# Design review: a minibinder against Porphyromonas alpha-ribazole phosphatase

The starting design is a helical, 72-residue minibinder that meets alpha-ribazole phosphatase from Porphyromonas mainly through its first helix, fourth helix and C-terminal tail.

Target sequence, possibly a single domain: MPLTLLRHTQVAVPQGVCYGQMDVALRTSYTEEWAEISSRLGKGLFTKVYSSPLSRCKLLADHLSPEVIEDSRLIELNFGVWEGWTWDQIFETKEGKEWFDDYINTSTPDGESYKALVERVRDFIADLPRKDEDILIVTHAGVIRAFMHLLEGISIEEAFQTTIDYGQLITYQDINLSTFSK

Starting binder: ESQPVMILKFLKKLGLREKFREYKRVADGDDSDSDSDSEFNAEIDESISSGKLSPAQIEAFLKIMDDIGMNS

In silico complex, binder last:
Amino acid sequence: MPLTLLRHTQVAVPQGVCYGQMDVALRTSYTEEWAEISSRLGKGLFTKVYSSPLSRCKLLADHLSPEVIEDSRLIELNFGVWEGWTWDQIFETKEGKEWFDDYINTSTPDGESYKALVERVRDFIADLPRKDEDILIVTHAGVIRAFMHLLEGISIEEAFQTTIDYGQLITYQDINLSTFSK
Amino acid sequence: ESQPVMILKFLKKLGLREKFREYKRVADGDDSDSDSDSEFNAEIDESISSGKLSPAQIEAFLKIMDDIGMNS
Repeated sequence: MPLTLLRHTQVAVPQGVCYGQMDVALRTSYTEEWAEISSRLGKGLFTKVYSSPLSRCKLLADHLSPEVIEDSRLIELNFGVWEGWTWDQIFETKEGKEWFDDYINTSTPDGESYKALVERVRDFIADLPRKDEDILIVTHAGVIRAFMHLLEGISIEEAFQTTIDYGQLITYQDINLSTFSK
Repeated sequence: ESQPVMILKFLKKLGLREKFREYKRVADGDDSDSDSDSEFNAEIDESISSGKLSPAQIEAFLKIMDDIGMNS
């Protein structure tokens, strides 16, 4: 069963700002970026399209399909208090330094740990249909790295070594869901 | 631990030191000059000693954080 992951396009946020679950706007270049994605997809038809509820994902998903399933398990990491801060401001703090030391197990202030994000993505994968479908998931870089960890069996650290560009597509041609509990 | 130490540990853990060096070189605006390992390491040692990253080091770090998607 093929599964395609798509990261949303560029956002109207200055470089180095942590925005997590903030519902930030797309850059005005989104029209061109969406056309590029459509060109790379070709005439491929997806039978199921899932999206993060955040508008930067949902608007793109709606552009690609007349029927989109929103799922809150696909939302980006909750950075809590740090949303709107720059990353250099974050790690000037004691709490930021502790998070950078172990971001997998450490929750952000009023947010979540990356481990918690991985578990909600695992739960989402367990709910995917077992029939022959052609699945598109429009989501965020942090969520895509959790899919890579869970589907490829690579470490979380290794998943973070891979660059995931805005508008990037990652396709798994034949995923095996038998290892995920329902 | 200081900000520079924590950032360098994070980059090392993720195998991103070479990308940091490349983005730092671009941020310096010196595309035609290949910095030696000793020059790059000396700047890192200065940052650790002073407890402050240079503007080019900050720019390189913020670029990496955008690329790896920690902000989205």

Binder residues I7 and F10 in helix 1, F61 and M65 in helix 4, and M70 in the tail cover an aromatic surface formed by target W87, F91, W99, F100, Y103 and F160. The tail continues along target Y19 and ends with binder S72 hydrogen-bonded to target R7.

All structures and binding changes here are computed, and none has been checked by experiment. Each round makes substitutions in the incumbent, the best binder so far.

## Round 1

Q3→H + K13→H + S72→N is predicted to be deleterious. In the incumbent, Q3 and K13 hydrogen-bond to the target backbone at D88 and D101, while the terminal serine engages target R7. The variant cannot be placed reliably, so which of these interactions suffers is unknown.

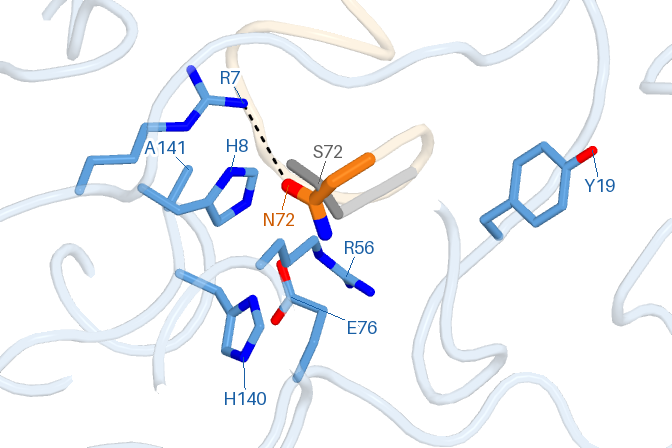
S72→N near target R7, H8 and Y19, with the old side chain gray, the new one orange and target residues blue. The close-ups each come from a single predicted structure, whose polar contacts are dashed; the text counts only contacts that most of the models share.

## Round 2

With I58→L + D67→P, computed binding goes down. In helix 4, I58 rests against target D88, whereas D67 only grazes target R145, T163 and I164. No dependable pose emerges. Proline lacks a backbone NH and may distort the helix, but its effect cannot be separated from the leucine's.

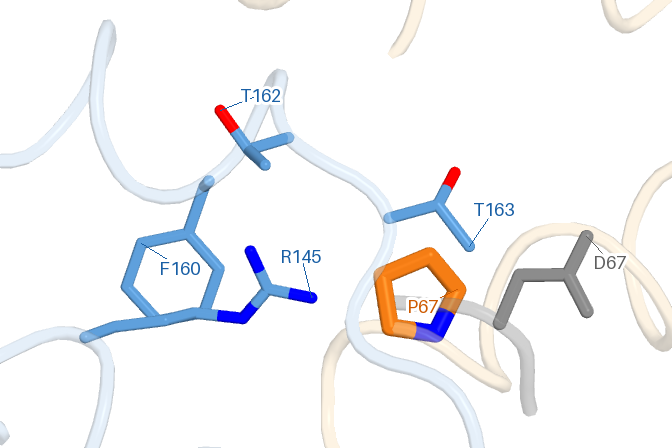
D67→P laid onto the earlier design's pose, near target R145 and T163.

## Round 3

S2→Y + D66→N is predicted to bind worse. Tyrosine turns a marginal position into a contact with target W87, D88 and F91, but neighboring binder Q3 loses its hold on target D88 and F91. In helix 4, residue 66 trades target Q15 and G16 for a hydrogen bond to target Y166. The new contacts may simply displace more useful ones.

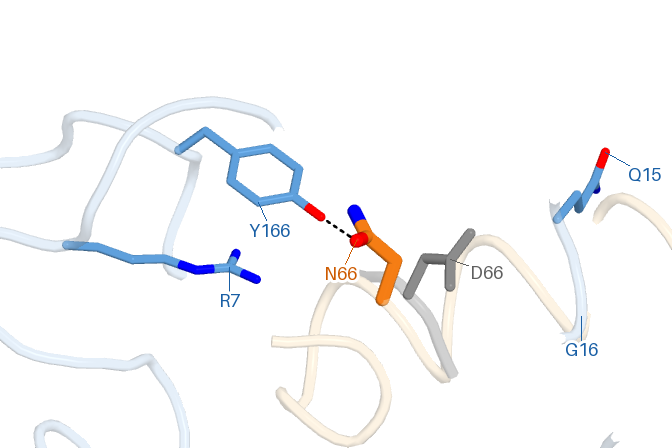
D66→N with target Q15, G16 and Y166.

## Round 4

For F10→Y + L62→V + S72→D, predicted affinity decreases. Tyrosine keeps the phenylalanine's partners, but the shorter valine no longer reaches target W87, and binder F61 loses that ring too. The terminal aspartate forms a salt bridge with target R7 and hydrogen bonds with target H8 and Y19, yet lies near the acidic target E76. Repulsion, lost packing or both may outweigh the polar gains.

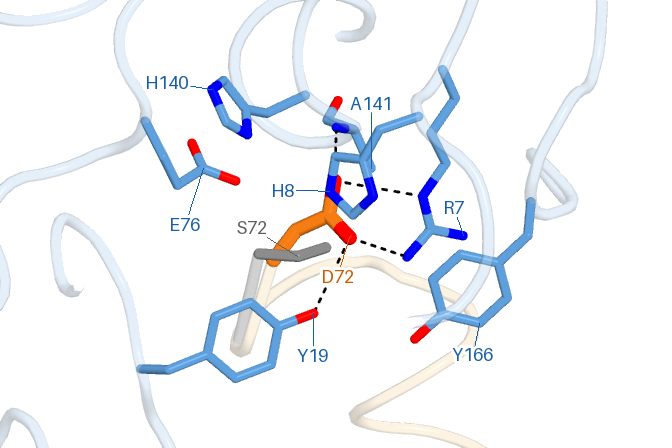
S72→D among target R7, H8, Y19 and E76.

## Round 5

L62→E + K63→I + D67→N is computed to be unfavorable. Glutamate hydrogen-bonds to target Q15 but gives up leucine's contact with target W87. Binder position 63 stays peripheral, and the N67 backbone gains a hydrogen bond to target R145. Replacing a nonpolar neighbor of the tryptophan with a charged one is a plausible cost.

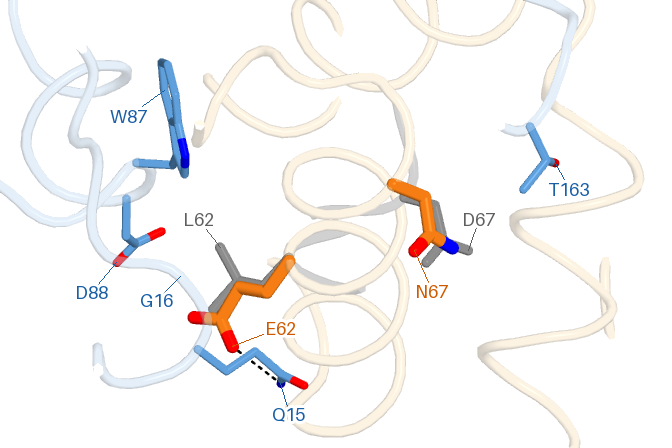
L62→E + D67→N with target Q15, G16, W87 and T163.

## Round 6

After L14→S + G69→F, computed binding goes down, leaving the starting design as the incumbent. The tail's new phenylalanine nestles among target F79, W87, W99, Y103 and F160. In helix 1, however, serine surrenders leucine's packing against target E157 and F160. That loss may dominate, or the tail may need glycine's flexibility.

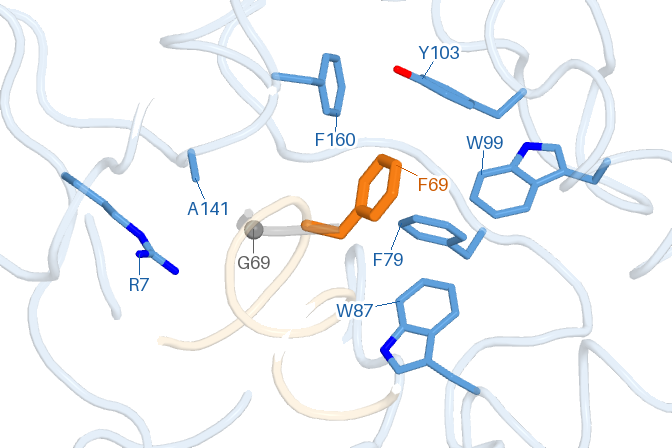
G69→F with target F79, W87, W99, Y103 and F160.

## Round 7

A27→V + E43→D is predicted to be beneficial and becomes the incumbent. Neither position, one in helix 2 and the other in a loop, touches the target consistently. Elsewhere, binder N71 gains a hydrogen bond to the backbone of target V17, and binder M70 leaves target Y103. The effect may be indirect, as the contacts do not clearly explain it.

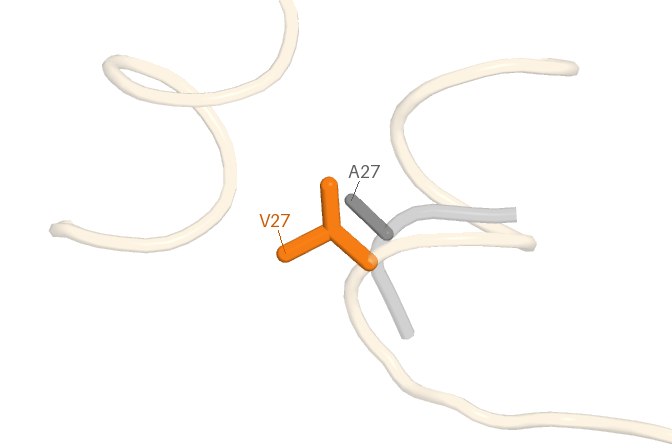
A27→V, with no target residue close enough to draw.

## Round 8

With Q3→E + E39→D + S49→G, predicted affinity increases, and all three are carried forward. Residue 3 stays against target F91 and exchanges its hydrogen bond to target D88 for a salt bridge with target K97. Binder positions 39 and 49 remain off the interface. Binder L53 also settles against target F91, although binder K9 loses its salt bridge to target D101. Pairing an acid with the lysine beside the aromatic surface is a reasonable explanation, though not isolated here.

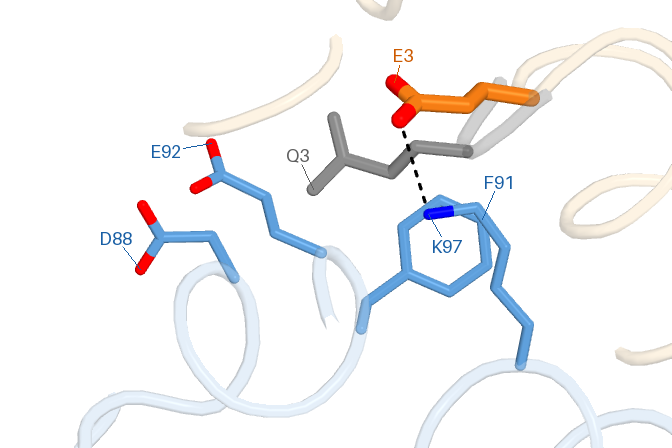
Q3→E with target D88, F91, E92 and K97.

## Round 9

E3→Q + L62→I is predicted to bind far worse. Glutamine replaces the salt bridge to target K97 with a hydrogen bond to target E92. Isoleucine loses target W87 and D88, and binder F61 also leaves the tryptophan. The resemblance to valine in round 4 suggests that beta-branching fits poorly at this helical position, though either substitution could drive the drop.

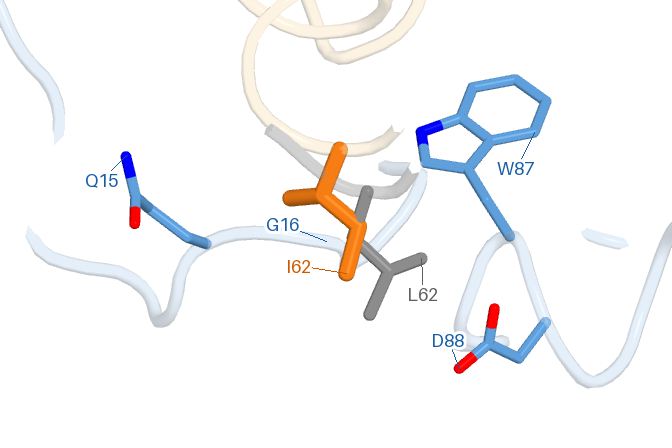
L62→I with target Q15, G16, W87 and D88.

## Round 10

K13→Y + S72→H is computed to be strongly unfavorable. The incumbent's lysine hydrogen-bonds to the backbone of target D101, and its serine sits against target R7 and Y19. Rigid rings may suit these polar contacts poorly, but the variant's placement is too uncertain to tell.

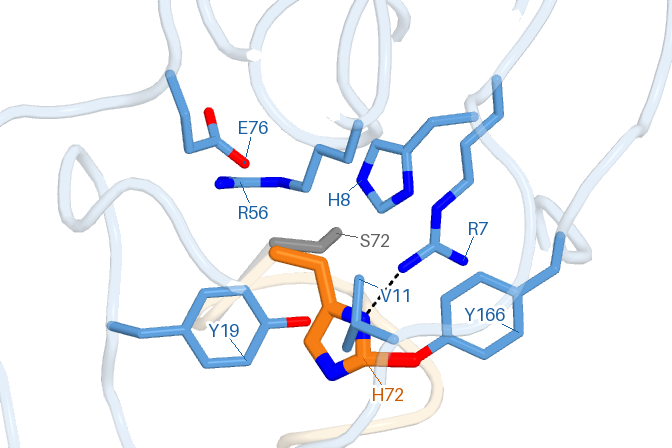
S72→H near target R7, H8, Y19 and E76.

## Round 11

With E3→R + I7→A, computed binding goes down sharply. Both original residues lie against target F91, and the glutamate pairs with target K97. No trustworthy pose is obtained. Chemically, arginine would put a positive charge near that lysine, and alanine would cover less of the ring.

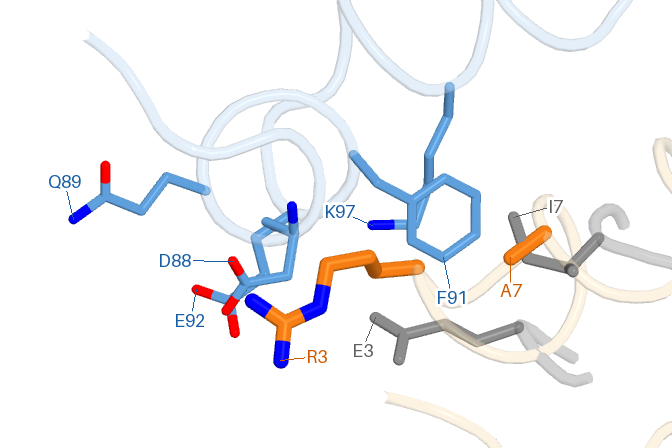
E3→R + I7→A laid onto the earlier design's pose, near target F91, E92 and K97.

## Round 12

K13→F + D66→H + N71→W is predicted to be highly deleterious. The original side chains hydrogen-bond to the target backbone at D101, G16 and V17, respectively. The variant has no well-defined binding mode. Phenylalanine cannot supply lysine's bond, and tryptophan may crowd the tail against target Y19 and W87.

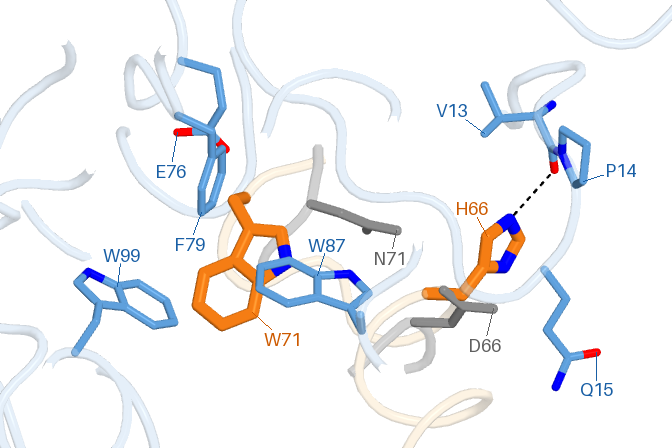
N71→W + D66→H with target Q15, F79, W87 and W99.

## Round 13

I48→L + A56→K is predicted to bind better and takes over as the incumbent. Neither the loop residue nor the helix 4 residue has a lasting target contact, before or after. Binder F61 gains contact with target D88, while binder F10 loses target Y103 and binder K13 loses its backbone bond to target Q161. An adjustment within the binder is possible, but the contacts leave the gain unexplained.

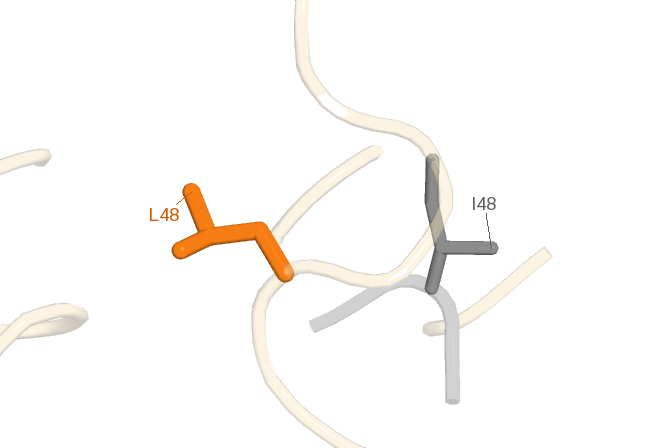
I48→L, with the old binder laid onto the new pose and no target residue close enough to draw.

## Round 14

For M65→W + S72→Y, predicted affinity decreases steeply. The incumbent's methionine lies against target W87 and F100. Its terminal serine hydrogen-bonds to target R7 and Y19 through the side chain, and to target H8, E76 and A141 through the backbone. Large rings may overfill these sites, although the variant's position is not reliably modelled.

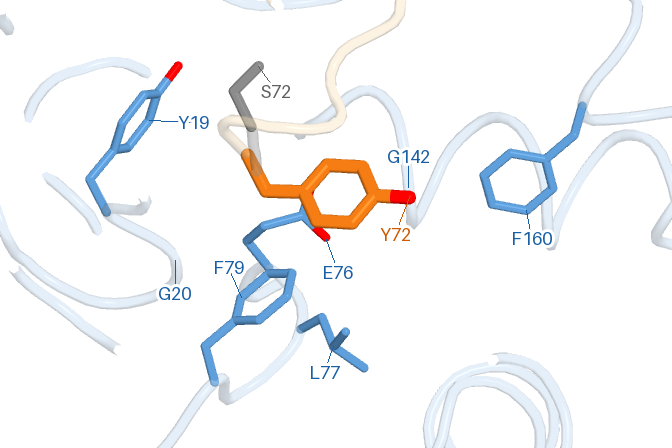
S72→Y near target Y19, G20, E76 and F79.

## Round 15

K13→Y + L53→F + N71→I is predicted to bind much worse, and the incumbent stays. The substitutions remove the lysine that bonds to target D101, enlarge a loop residue touching target F91, and eliminate the amide that bonds to target V17. Lost polar anchoring is plausible, but no reliable pose confirms it.

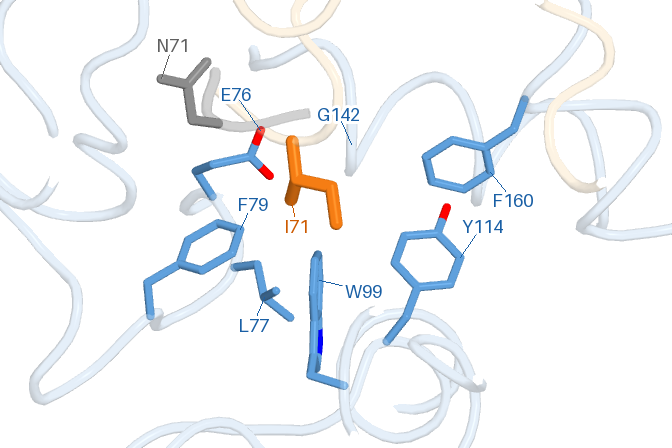
N71→I near target E76, F79, W99 and F160.

## The resulting design

The best design comes from round 13 and is predicted to bind far better than the start. It carries Q3→E + A27→V + E39→D + E43→D + I48→L + S49→G + A56→K.

Final binder: ESEPVMILKFLKKLGLREKFREYKRVVDGDDSDSDSDSDFNADIDESLGSGKLSPKQIEAFLKIMDDIGMNS

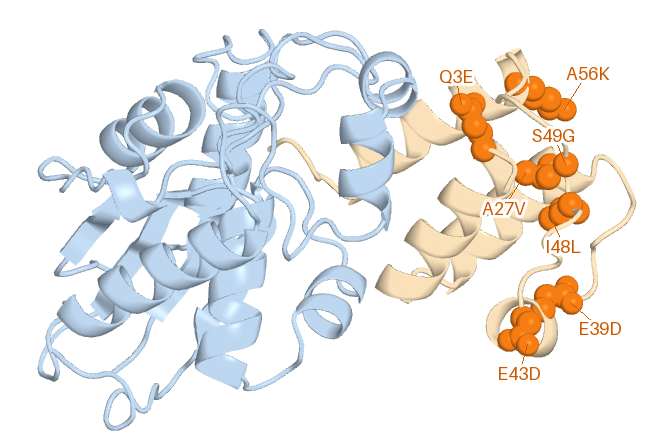
The final complex, with the target pale blue, the binder pale orange and side chains that differ from the start as orange spheres.

## What this target wants

The predictions favor nonpolar coverage of target W87, F91, F100 and F160, supplied by binder I7, F10, L14, L53, F61, L62, M65 and M70. At position 62, leucine reaches target W87 where valine, isoleucine and glutamate do not.

Around that core, they favor an acid at binder position 3 facing target K97, lysine at 13, aspartate at 66 and asparagine at 71 to hydrogen-bond to the target backbone, and a small serine at 72. Substitutions away from the interface also deserve attention, since every predicted gain includes some.

Because substitutions always come in groups, each preference is an inference. With that caveat, the predictions argue against rings at binder positions 13 and 72, tryptophan at 65 or 71, proline at 67, a positive charge at 3, and trading established hydrophobic packing for extra contacts elsewhere.